# A nanobody at the N-terminal surface of an ArsR family regulator

The nanobody covered a surface of a Bacteroidota ArsR family transcriptional regulator where the N-terminal loop runs into a helix, next to a helix from the far end of the chain. All structures and binding outcomes here came from computer prediction, and none was measured.

Target: MEDKQFYSPEEKQMARFAKALSHPVRIYICDLLSKQSCCYSGDLAEEVPIARSTLSQHLKELKNAGLIQGEIMPPKIKYCLNKENWALAKQLFKQLFK

Starting nanobody: QVQLVESGGGLVQAGGSLRLSCAASGRIDSDRDMGWFRQAPGKEREFVAVVGGTGIVADYAHSVKGRFTISRDNAKNTVYLQMNSLKPEDTAVYYCAVAGERYSVREWAYWGQGTQVTVSS

A model of the two together, with the target as the first chain:
């Protein structure tokens, strides 16, 4: 009677969030977005003194993990925290760090 | 010490739907994974779906993804499996299970007796 479920779905979700947050730039972006409603990609480039292609990669990592979401408003992209997933991350890590 | 009681099984035509329920009696921590497994005649028991303690994060076997939805109601200590677009291949005894430990990747401590689901073509 050995079952093939190796990881709790919440463990896997926490790992995805943790991987996305494992860079100081991505932490800074999330903190910035938590204080504002949203931010355009051009404005983020002014806040973070790194190459634009590098910034784009960081935003992609955060978006792929579900911590931020993008809205295309041509010619710009508007990025916001995903409020539901941010709350989920807070809940999951609070349980771990008790 | 914990008893699990499944309900909602039965006979259904292919393409139909069923909703399974599994109520836990006794004390379980709300942070334990709850899941569904199934066993067809002559086959090993296989994973179907699992939901974490928050009720928000779920995982599914590839064969049921998009057709089945697991959910839970922690106030009632009950886990559900909504099965849509049923196929004859879904015919099996379905078991609910509850993990014995938080983050127990390895250990389902409590099992129900199972409920038969039969899907006719």

Numbering is sequential along each chain, with no antibody scheme. Every step changed the parent, meaning the best design up to that point.

## The CDR loops around target S8 to E11

Step 1 combined D33Y, T54A, I56V and Y103R, and left a far weaker predicted binder. In the parent, CDR1's D33 hydrogen-bonded to target S8, CDR2's T54 bonded to target E10 and I56 touched L88, and CDR3's Y103 lay against target E11. The variant had no reliable placement. Removing the polar groups at 33 and 54 may have mattered, but no change was isolated.

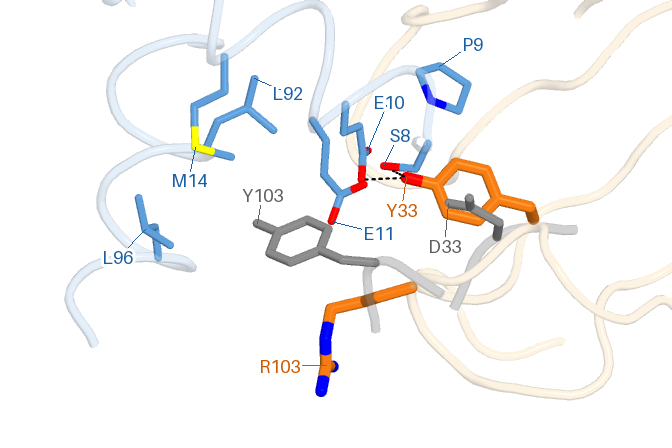
D33Y and Y103R near target S8, E10 and E11, with old side chains gray, new ones orange and target residues blue. The close-ups each come from a single predicted structure, whose polar contacts are dashed; only those that persist from model to model count as bonds in the text.

With R102Y alone in step 2, predicted binding dropped steeply. This CDR3 arginine had hydrogen-bonded to the backbone of target Q95, and the tyrosine variant never docked convincingly. The starting pose perhaps relied on arginine's reach or charge.

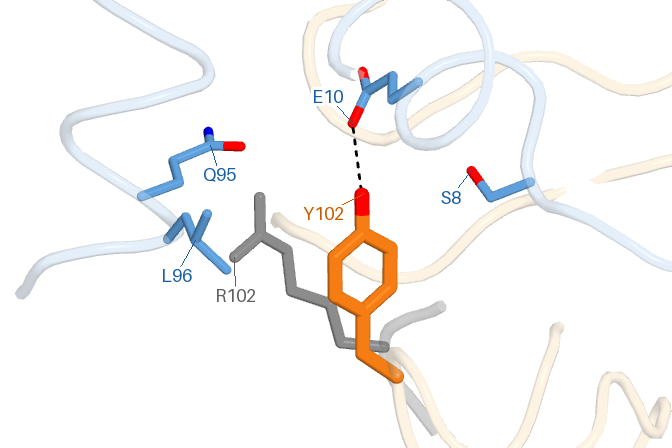
R102Y with target E10, Q95 and L96.

Step 3, with I56V, R102D, Y103E and V105L, was predicted to weaken binding greatly. The original residues had touched target L88, Q95, E11 and F6 respectively, and no dependable complex remained. Two new carboxylates near the target's acidic E10 and E11 plausibly caused repulsion.

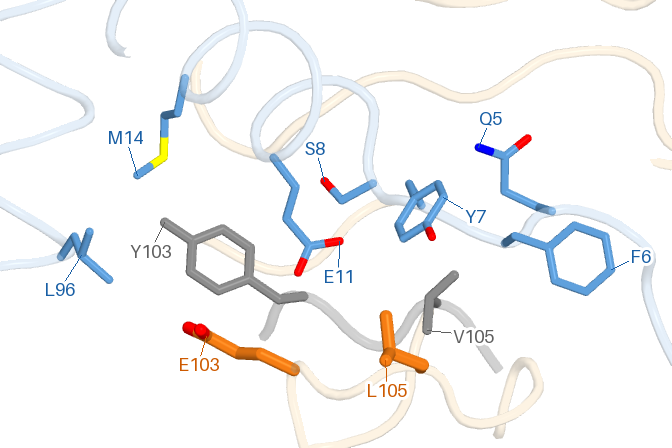
Y103E and V105L laid onto the parent's pose, near target F6 and E11.

D33Y, G52A, V57A and Y103K, in step 4, seemed to hurt modelled binding badly. CDR2's V57 had nestled among target P9, E10, Q13 and L88, with G52 just grazing P9 and E10. The variant's position was uncertain. Alanine would fill less of the site at 57, though the changes at 33 and 103 also put contacts at risk.

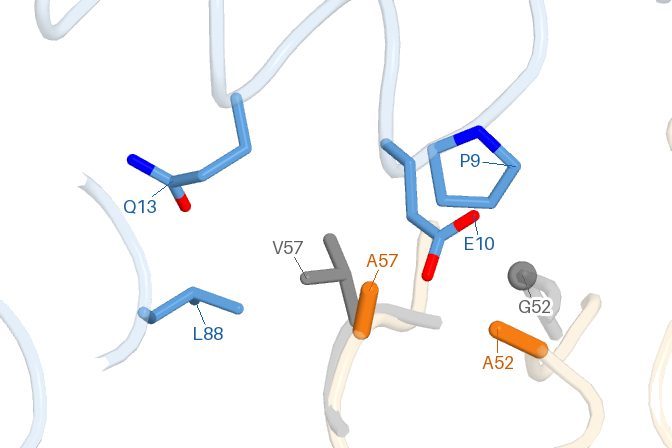
V57A and G52A beside target P9, E10, Q13 and L88.

## CDR2 and the two helices

Step 5 brought in T54Y, V57L, V105P and E107K, giving a stronger predicted binder and a new parent. The pose shifted. Y54 gave up threonine's side-chain hydrogen bond to target E10, kept the backbone one, and reached M14 and Q95. L57 retained valine's partners and added target L92. The binder's backbone at 55, 56 and 57 now also bonded to E10.

In CDR3, P105 lost valine's contact with target F6, while K107, unlike the glutamate, touched F6 and bonded to its backbone. The binder's D33–S8 and R102–Q95 hydrogen bonds and I56–L88 contact went, and D33 came close to the like-charged E10. Fuller hydrophobic packing and a better-held glutamate probably outweighed these costs, but the changes share the credit.

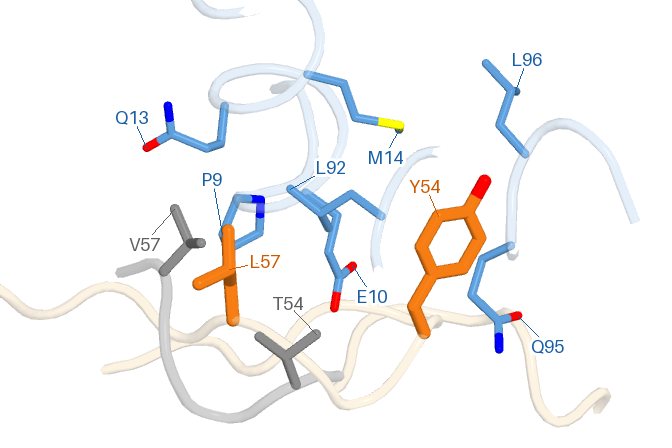
V57L and T54Y against target P9, E10, Q13, M14, L92 and Q95.

After G52D in step 6, predicted binding fell sharply. The glycine had only brushed target P9 and E10, and the variant found no credible pose. Aspartate likely crowded the loop and set a negative charge beside E10.

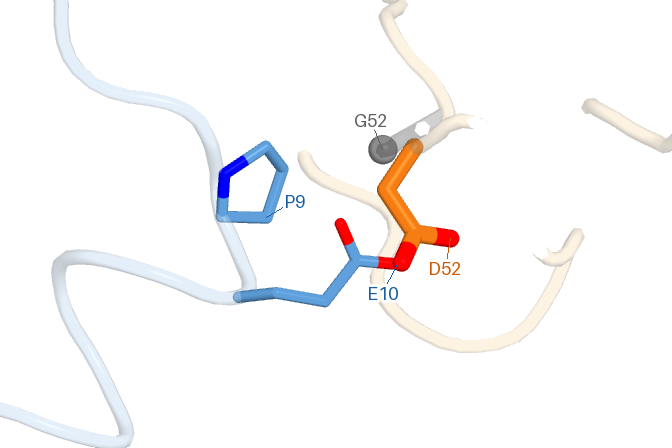
G52D laid onto the parent's pose, beside target P9 and E10.

Step 7, comprising I56S, D59V, R102H and K107D, was computed to weaken binding severely. In the parent, I56 lay against target E10, Q91 and L92, D59 and R102 formed salt bridges with target K12 and E11, and K107 held F6. No trustworthy pose emerged, perhaps because packing and charge pairing were stripped together.

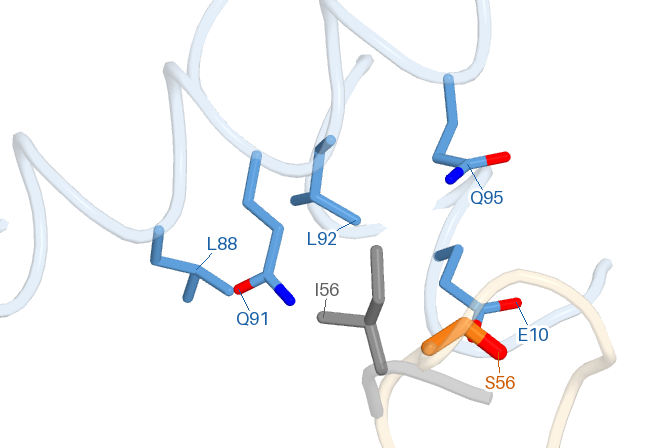
I56S laid onto the parent's pose, near target E10, Q91 and L92.

I56V, alone in step 8, appeared to hurt predicted binding. Valine kept neither isoleucine's packing nor its backbone bond to target E10. As the pose moved, binder Y54 slid from target M14 and Q95 to Q91. One methyl group apparently helped seat the whole loop.

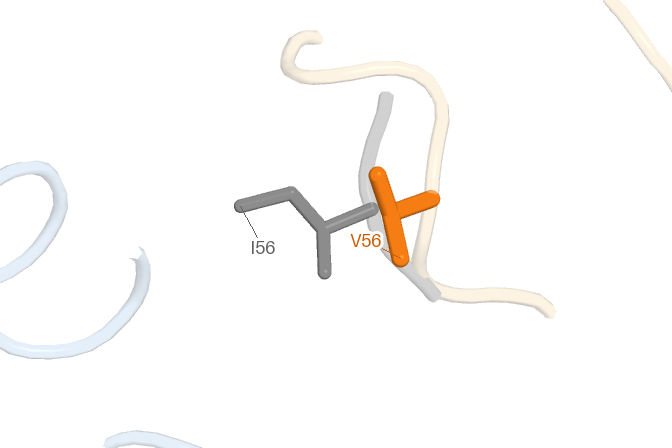
I56V with the parent laid onto the new pose, and no target residue close enough to draw.

Swapping in Y54T, G100P, E101G and A109S at step 9 produced a much weaker predicted binder. T54 regained its side-chain bond to target E10 but lacked tyrosine's contacts with M14 and Q95. The pose drifted toward the starting arrangement, with I56 back on target L88 and the backbone bonds from 55 and 56 to E10 gone. The changed CDR3 positions made no lasting contact before or after, though they could have reshaped their loop.

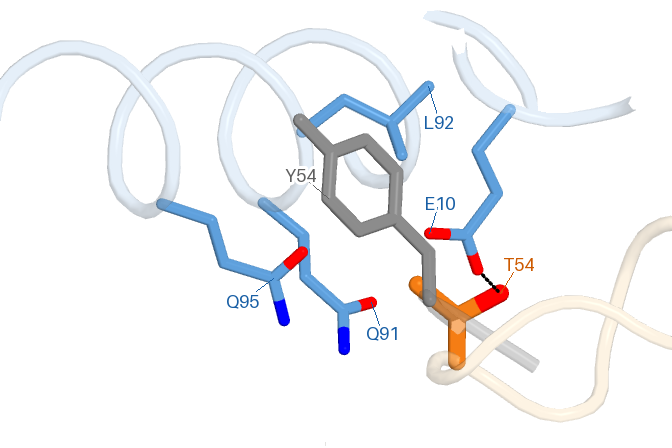
Y54T with the parent laid onto the new pose, near target E10, Q91, L92 and Q95.

Given G52Y, G53Q, A58Y and D59M in step 10, all in CDR2, predicted binding declined. Y52 pressed on target P9 and E10, and Q53 added hydrogen bonds to S8 and E11 while keeping its backbone bond to E10. However, Y58 and M59 made no stable contact, the salt bridge to target K12 vanished, and binder V50 left P9 in the shifted pose. The gains seemingly could not offset those losses.

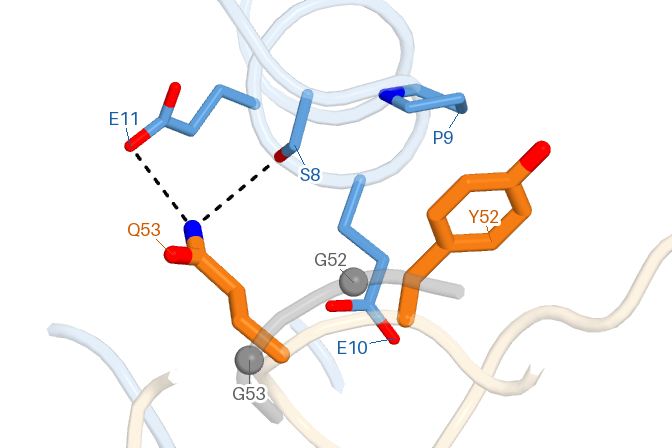
G53Q and G52Y beside target S8, P9, E10 and E11.

I56Y, in step 11, was predicted to weaken binding. Tyrosine held none of isoleucine's contacts, and the accompanying shift took binder L57 off target L92. Since both smaller valine and larger tyrosine disengaged, this site probably selects for isoleucine's shape.

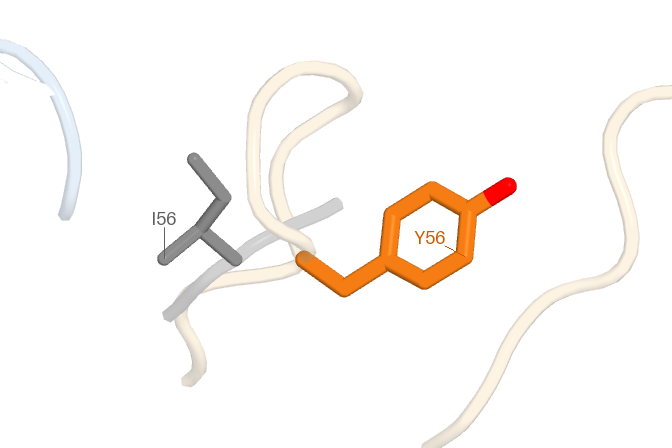
I56Y with the parent laid onto the new pose, and no target residue near enough to show.

Step 12, with G53S, Y54H, A58T and Y103F, looked very damaging to modelled binding. G53 and Y54 had both bonded to target E10 through their backbones, whereas A58 and Y103 contributed little directly. The variant could not be placed reliably. Disturbing the turn around E10 is a plausible cause.

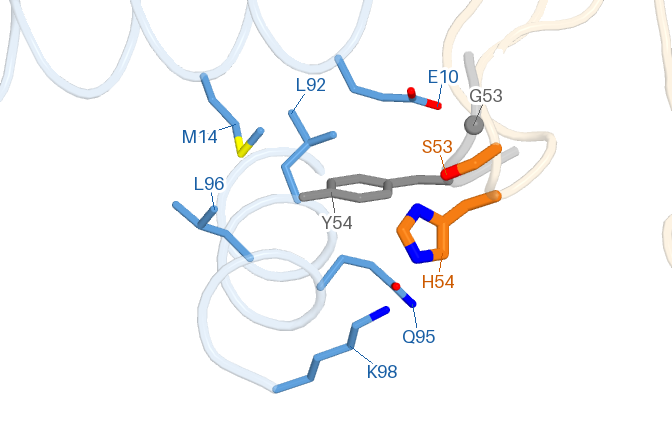
Y54H and G53S laid onto the parent's pose, near target E10, M14 and Q95.

V50M, Y54S, A58L and Y103N, in step 13, again made a far poorer predicted binder, with no settled pose. V50 had rested on target P9, where methionine might be too long, and serine could hardly replace Y54's ring against M14 and Q95. Neither explanation was tested separately.

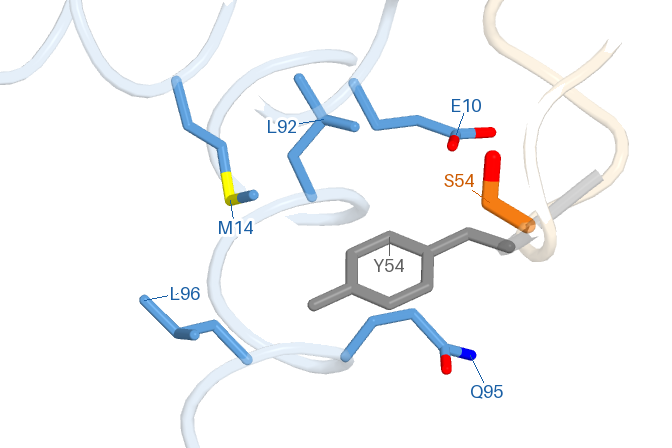
Y54S laid onto the parent's pose, near target E10, M14 and Q95.

## CDR3 and the target's N-terminal loop

With G100A in step 14, predicted binding rose, and this design became the parent. Neither glycine nor alanine held a contact with the target. Elsewhere, binder D33 regained its hydrogen bond to target S8 and touched F6, P105 reached target Q5, and K107 let go of F6. Alanine may have restricted CDR3's flexibility, since direct contact does not explain the gain.

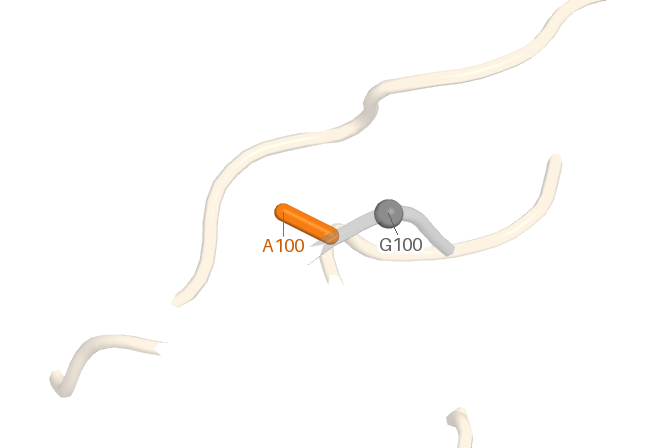
G100A, with no target residue close enough to draw.

Step 15, combining Y54T, A58S, P105G and R106K, was predicted to weaken binding greatly. P105 had lain against target Q5 and Y7, and glycine offered only a backbone bond to F6. R106 had packed against target F6, bonded to its backbone and paired with E11, but lysine kept none of this. S58, like alanine, only skimmed P9. As in step 9, threonine at 54 came with a shifted pose and lost backbone bonds from 55 and 56 to E10, so both loops may have suffered.

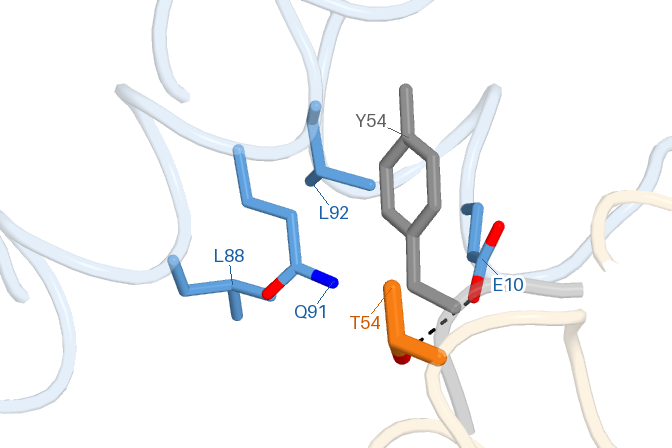
Y54T with the parent laid onto the new pose, near target E10, L88, Q91 and L92.

D33E, V50P, G52R and P105Y, in step 16, seemed highly detrimental to predicted binding. The parent's residues had lined the target from Q5 to E10, and the variant yielded no convincing complex. Longer side chains may have crowded this stretch, and proline could have distorted the strand at 50.

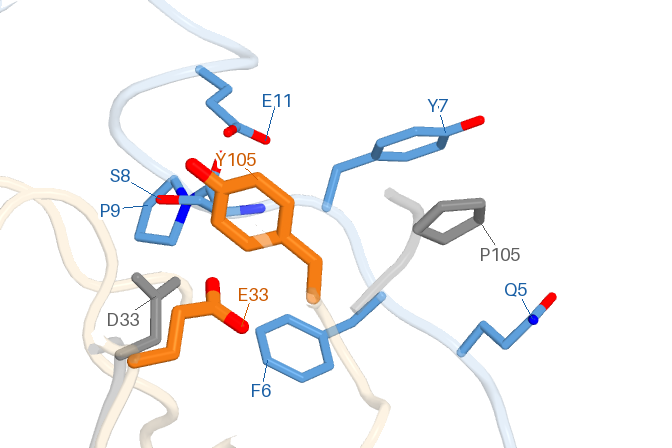
D33E and P105Y laid onto the parent's pose, along target Q5, F6, Y7 and S8.

## The whole interface

The best design came from step 14 and carried T54Y, V57L, G100A, V105P and E107K. It was predicted to bind far better than the start, with moderate confidence in its interface.

Final nanobody: QVQLVESGGGLVQAGGSLRLSCAASGRIDSDRDMGWFRQAPGKEREFVAVVGGYGILADYAHSVKGRFTISRDNAKNTVYLQMNSLKPEDTAVYYCAVAAERYSPRKWAYWGQGTQVTVSS

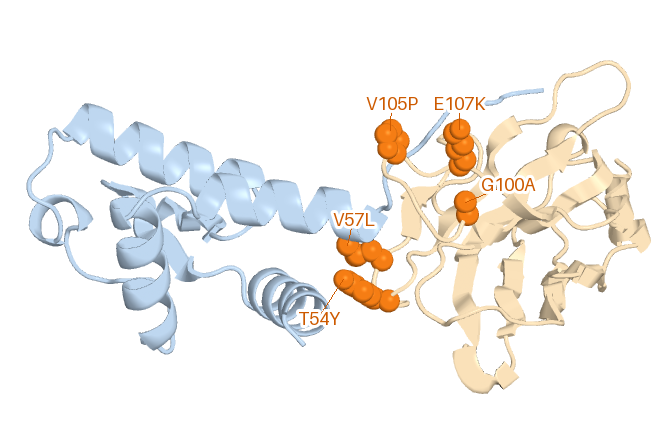
The final complex, with the target pale blue, the binder pale orange and side chains that differ from the start as orange spheres.

The predictions favored a CDR2 turn holding target E10 through backbone hydrogen bonds from binder positions 53 to 57. Around it, they favored tyrosine at 54 against target M14 and Q95, isoleucine at 56 against Q91 and L92, and leucine at 57 between the helices. Of these, only position 56 was tested alone. Binder V50 covered target P9, D33 bonded to S8, and acidic D59 paired with K12.

In CDR3, the preferred design had alanine at 100, proline at 105 against target Q5 and Y7, and arginine at 106 reaching F6 and E11, with A99 and W108 also packing against F6. The predictions argued against acid at 52 and against valine or tyrosine at 56. More tentatively, they disfavored shrinking Y54, removing the salt bridges or adding negative charge near target E10 and E11.